# Side-chain preferences of a minibinder against the KH-like domain of Der

A tyrosine, the second of an adjacent pair on a β-strand, sits amid the site examined here on the KH-like domain of the GTPase Der from Campylobacter jejuni subsp. jejuni serotype O:2. Around it lie nonpolar strand residues, a polar helix face and several charged side chains. All structures and binding outcomes below were predictions, with no measurements behind them.

Target sequence: QKIQTSKLNTLIENATRAHPLPHDYGKLVKIYYAVQYDLAPPKIALIMNRPKALHFSYKRYLQNQIRKEFNFEGVPLVIASRKKG

Starting binder: SRELDALVADIERAIREGVGLRANLKRIERRFDAIFAAEARKVRRAMGGDSEARDDPVIDAIDRVADRLHPLWKELRREAREDDARRGGPPNQ

Modelled complex:
Amino acid sequence: QKIQTSKLNTLIENATRAHPLPHDYGKLVKIYYAVQYDLAPPKIALIMNRPKALHFSYKRYLQNQIRKEFNFEGVPLVIASRKKG
Amino acid sequence: SRELDALVADIERAIREGVGLRANLKRIERRFDAIFAAEARKVRRAMGGDSEARDDPVIDAIDRVADRLHPLWKELRREAREDDARRGGPPNQ
């Protein structure tokens, strides 16, 4: 199943607005954008300034939001965080 | 790629002209997924294309495409939202 990139990014923006990412050593942690780069299993890349600050609990929060919004319940969903190149 | 260059030019034109911003935004968003998919396919083919577990080269290629597209997309979205607000505010995106 393919998620439209614009809808994915809107969801990420709303999710981070509702529950902001904690600062990492006093620095803002930012997700610049998200994109689905594979279908089976669905794999989403989050491009971030500080990807190591994406802790497991926040990653689970985003997975839950994505599954709920795009009807991925019961589907393995991979989230990879990467430093913006 | 020729498709990416055309999309970049299209977004730049939409921002410059400032007319029909919401309609242009929706049209451009539909083209994003085709470009990301094509780039991911190209990289996977170059790596041998089948059981490769490596995601890093694909994500790197996506990031390079997104470097060109994402700032323009965010600018167009912002312009469309500001234009909507001047006209009395449409429903949420």
């Amino acid at each position: 199943q393919k998620i439209q990139t614009s809808k994915l990014n809107t969801l990420i923006e709303n999710a981070t607005r509702a529950h902001p990412l904690p600062h990492d050593y006093g620095k803002l942690v930012k997700i610049y954008y998200a994109v689905q780069y594979d279908l089976a299993p669905p794999k989403i890349a989050l491009i971030m300034n500080r990807p190591k600050a994406l802790h497991f609990s926040y990653k689970r929060y985003l997975q839950n939001q994505i599954r709920k919004e795009f009807n991925f319940e019961g589907v393995p969903l991979v989230i990879a965080s990467r430093k913006k190149g | 790629s020729r498709e990416l260059d055309a999309l970049v030019a299209d977004i730049e034109r939409a921002i410059r002209e400032g007319v029909g911003l919401r309609a242009n935004l929706k049209r451009i968003e539909r083209r994003f997924d085709a470009i990301f998919a094509a780039e991911a396919r190209k990289v996977r083919r170059a790596m041998g294309g089948d059981s490769e577990a490596r995601d890093d080269p694909v994500i790197d290629a996506i990031d390079r495409v997104a470097d060109r597209l994402h700032p323009l997309w965010k600018e167009l979205r912002r312009e469309a939202r500001e234009d909507d607000a001047r006209r009395g505010g449409p429903p949420n995106q």

That tyrosine, target Y33, lay against helix 3 of the 93-residue binder, which also reached target Y37, R82 and E13. Binder helix 2 met target T5, S6, V35 and D38. The starting binder served as the first working design.

## 1. D33L, V58W, I59Q

Together, D33L, V58W and I59Q were predicted to diminish binding sharply. Binder D33 had hydrogen-bonded to target T5, while V58 and I59 had rested against target Y37. The variant could not be placed reliably, leaving its new contacts unknown, and was dropped.

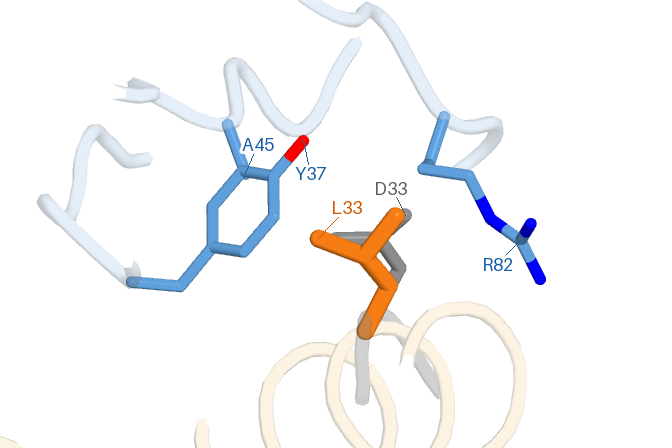
D33L near target Y37, A45 and R82, with the old binder laid onto the new pose (old side chain gray, new orange, target residues blue). These views use one predicted model apiece and draw its polar contacts as dashes; the discussion ignores those that don't recur across predictions.

## 2. E29V, A40T, I62F, R77Y

The combination of E29V, A40T, I62F and R77Y was expected to reduce affinity greatly. Binder R77 had formed a salt bridge with target E13, which tyrosine cannot reproduce. With no dependable pose, however, the loss could not be assigned to any one edit, and none was kept.

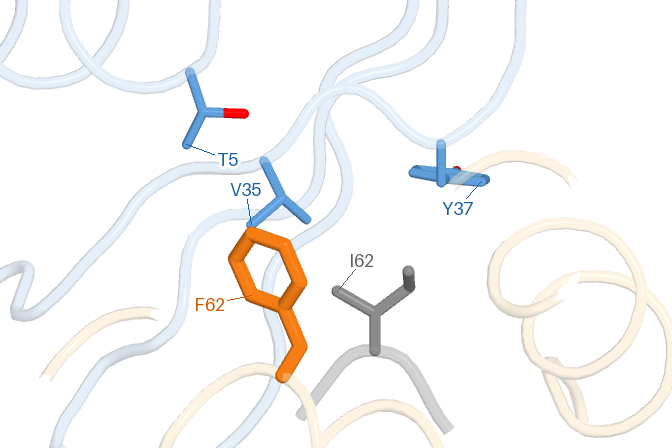
I62F with target T5, V35 and Y37.

## 3. E29N, D55E, D67E

E29N, D55E and D67E were expected to hurt. Binder N29 still touched target S6, and E55 kept its bonds to target Y37 and K43. Binder E67 lost the salt bridge to target K84, and nearby D60 and D63 lost theirs to target R82 and K84, respectively. Disturbing this charged network may have been the cost. The working design stood.

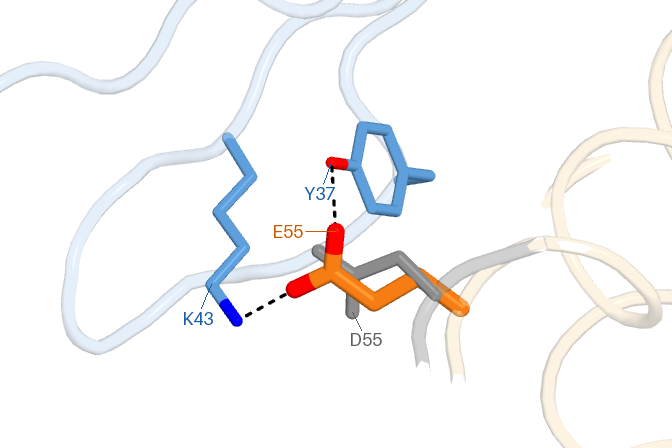
D55E with target Y37 and K43.

## 4. D33L

On its own, D33L was predicted to diminish binding severely. The binder aspartate had paired with target K2 and hydrogen-bonded to the side chain and backbone of target T5. Leucine can do neither, which probably explains why no credible pose emerged. The edit was rejected, and could by itself have accounted for variant 1.

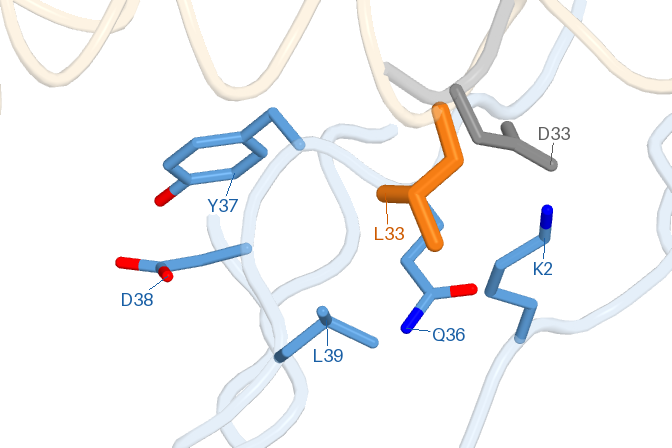
D33L near target K2, Y37 and D38, with the old binder laid onto the new pose.

## 5. D56Q

D56Q was expected to reduce affinity. The binder's salt bridge from this position to target R82 became a hydrogen bond, while the backbone bond persisted. A negative charge seemed to suit the arginine better than a neutral amide, even though salt bridges appeared elsewhere, and D56 stayed.

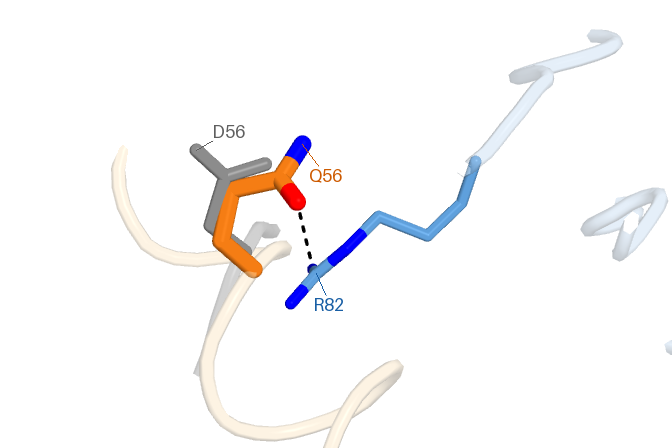
D56Q with target R82.

## 6. D63M

D63M, in helix 3, was predicted to boost binding greatly. The aspartate had made polar contacts with target Y33, K84 and G85. Methionine instead lay against target I47, R82 and K84, and its backbone hydrogen-bonded to target Y33. Covering nonpolar surface around the isoleucine with a flexible, uncharged chain apparently outweighed the lost salt bridge and some loosening at target Y37. The edit entered the working design.

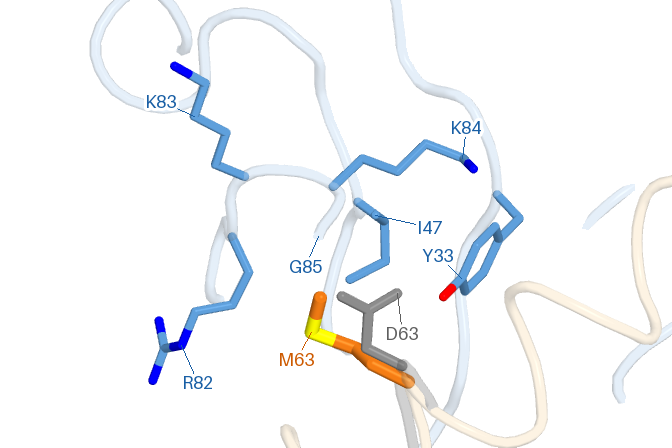
D63M with target Y33, I47, R82 and K84.

## 7. A66M, H70N, R77K

A66M, H70N and R77K were together expected to hurt badly. Binder M66 touched target Y33 as alanine had, but N70 only grazed the ring that histidine had leaned on. Binder K77 lost the arginine's bonds to target T10 and E13. These losses along helix 3 offered a likely explanation, and the variant was set aside.

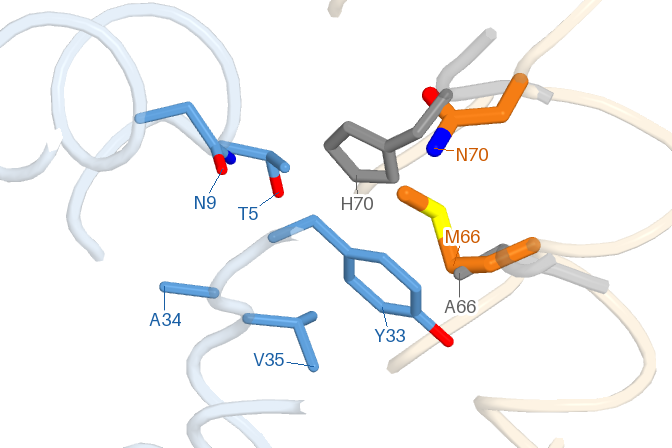
H70N and A66M with target T5, N9, Y33 and V35.

## 8. I62F

The single edit I62F was expected to reduce affinity steeply. Binder I62 had sat on target V35 and Y37, whereas phenylalanine met target Y33, V35 and I47 in a shifted pose. Binder D33 also lost its bond to the backbone of target T5. The larger ring seemingly did not fit these surroundings without displacing the binder, and I62 remained.

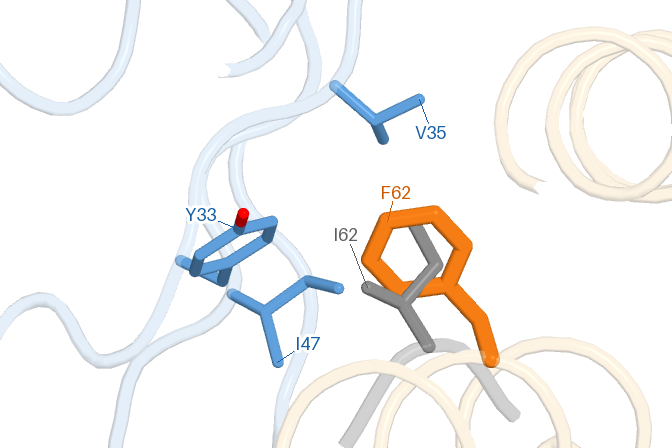
I62F with target Y33, V35 and I47, with the old binder laid onto the new pose.

## 9. I28V, F32R, I62F

I28V, F32R and I62F were expected to enhance affinity. This time binder F62 stayed on target V35 and Y37, and R32 gained contact with target T5. Binder V28 made no lasting target contact. Replacing I28 and F32 may have made room within the binder for the new ring, although no variant separated their effects. All three edits were carried forward.

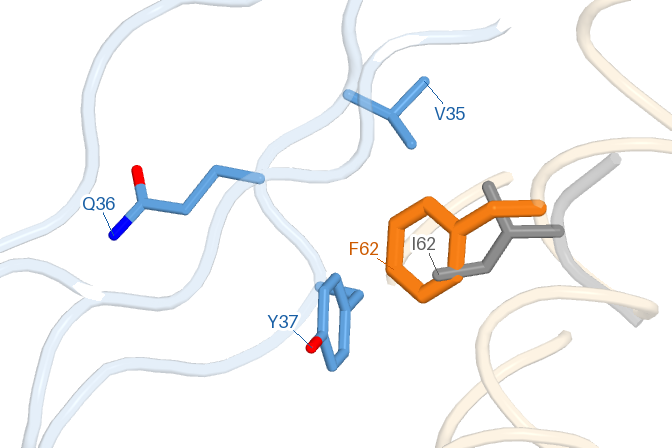
I62F with target V35, Q36 and Y37.

## 10. M63A, A66M, R77K

A variant bearing M63A, A66M and R77K was predicted to diminish binding drastically. Alanine is probably too short to reach target I47 as binder M63 had, but the edits came together and yielded no trustworthy pose, so the cause remained uncertain. The working design was unchanged.

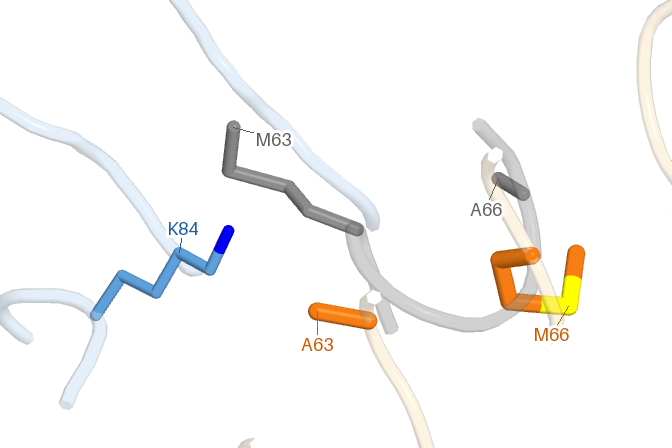
M63A and A66M with target K84, with the old binder laid onto the new pose.

## 11. D50P, P57A, A66M, R81A

D50P, P57A, A66M and R81A were expected to help. Binder A66 had touched only target Y33, whereas M66 spanned target T5, Y33 and V35, plausibly filling space between the target's helix and strand. The other edited positions had no stable target contact before or after, but moving a proline from helix 3 to the preceding loop could have favored the binder's fold. All four joined the working design.

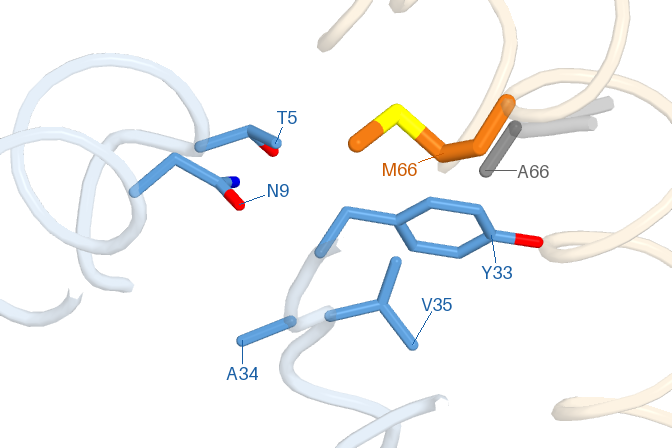
A66M with target T5, Y33 and V35.

## 12. R32Y, R44I, M66H, W73L

Jointly, R32Y, R44I, M66H and W73L were expected to reduce affinity greatly. Binder I44 lost the arginine's bonds to target Y37 and D38, and L73 lost the tryptophan's contact with target S6 and N9. Binder H66 reached only target Y33, while the binder's new Y32 merely brushed target T5. The pose moved, perhaps because both ends of the interface had loosened, and the variant was dropped.

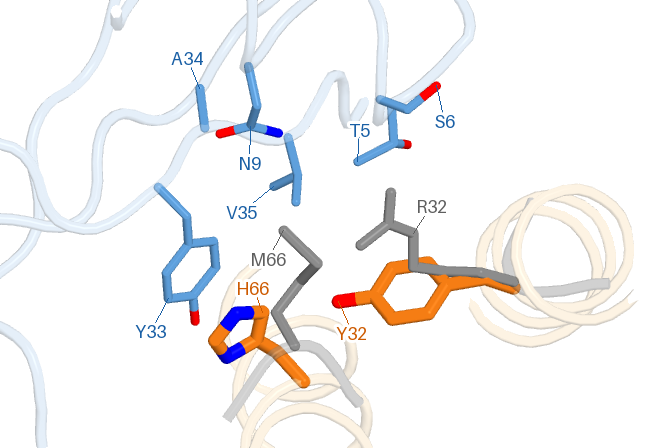
M66H and R32Y with target T5, S6, Y33 and V35.

## 13. D60W, M66F, K74N

D60W, M66F and K74N were predicted to diminish binding markedly. Binder F66 retained target Y33 but lost T5 and V35, suggesting that a rigid ring followed this surface less well than methionine. Binder positions 60 and 74 had little or no target contact either way, though indirect effects could not be excluded. None was retained.

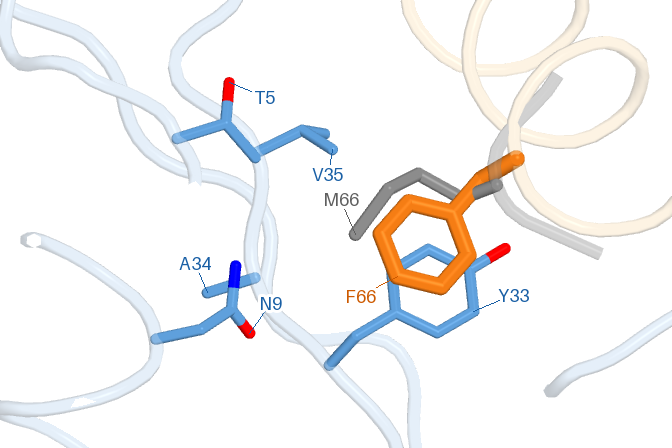
M66F with target T5, Y33 and V35.

## 14. R77N

R77N alone was expected to hurt. The short, neutral asparagine gave up the salt bridge to target E13. Farther away, binder D33 lost its hydrogen bonds to target T5, and new bonds from binder E29 to target S6 apparently did not compensate. The arginine was kept.

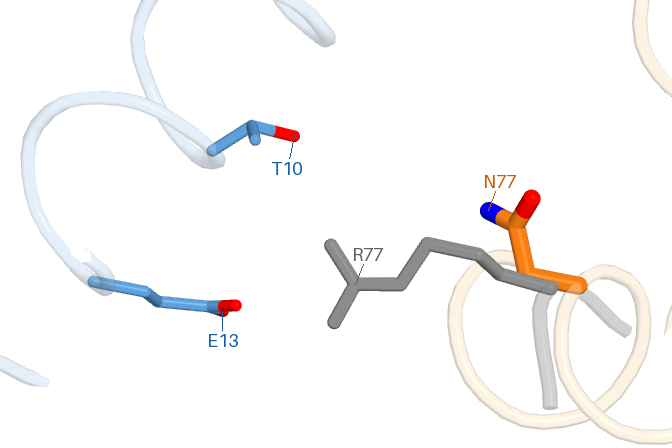
R77N with target T10 and E13.

## 15. H70S

H70S was predicted to diminish binding. The binder histidine had nestled against target N9 and Y33 and hydrogen-bonded to the backbone of target Y32. Serine held no persistent contact, presumably being too short to bridge the gap, and H70 stayed.

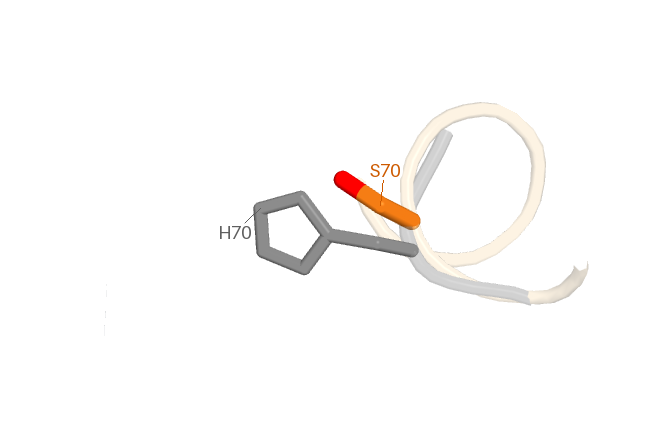
H70S, with the old binder laid onto the new pose and no target residue close enough to be drawn.

## 16. R32M, F36L, D67G, R77K

R32M, F36L, D67G and R77K were expected to leave affinity about the same. Binder M32 and L36 both maintained contact with target T5. Here, unlike in variant 7, binder K77 kept the salt bridge to target E13 and hydrogen-bonded to target T10. Binder G67 lost the hydrogen bond to target Y33, so gains and losses may have balanced. The working design was not replaced.

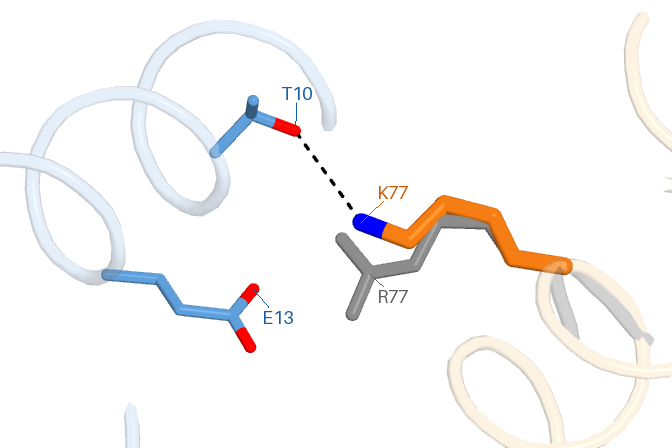
R77K with target T10 and E13.

## The final design

Variant 11 was the best overall and was predicted to bind far better than the start, with a confidently modelled interface. It carried I28V, F32R, D50P, P57A, I62F, D63M, A66M and R81A.

Final binder: SRELDALVADIERAIREGVGLRANLKRVERRRDAIFAAEARKVRRAMGGPSEARDDAVIDAFMRVMDRLHPLWKELRREAAEDDARRGGPPNQ

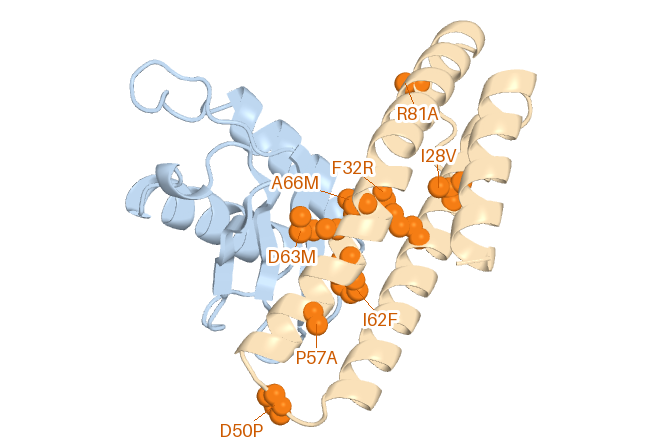
The whole final complex, with the target pale blue, the binder pale orange and side chains that differ from the start as orange spheres.

## What this target wants from a binder

The predictions favored a nonpolar center on binder helix 3, covering target Y33, V35, Y37 and I47. Methionine at binder position 63 had the clearest support. Methionine at 66 could reach more of the site than alanine, histidine or phenylalanine, but was never tested alone. Phenylalanine at 62 was favored only in company with I28V and F32R.

Around that center, the predictions favored specific polar residues on the binder: aspartate at 33 for target T5, a negative charge at 56 for target R82, histidine at 70 for target Y32 and Y33, and a long, positive side chain at 77 for target E13, where arginine made contact more consistently than lysine. Binder R44, V58, I59 and W73 also lined the interface, though they were changed only in groups.

The changes to avoid, by these predictions, were making position 33 nonpolar, neutralizing 56 or 77, shortening 70, and enlarging 62 without accompanying changes in the binder.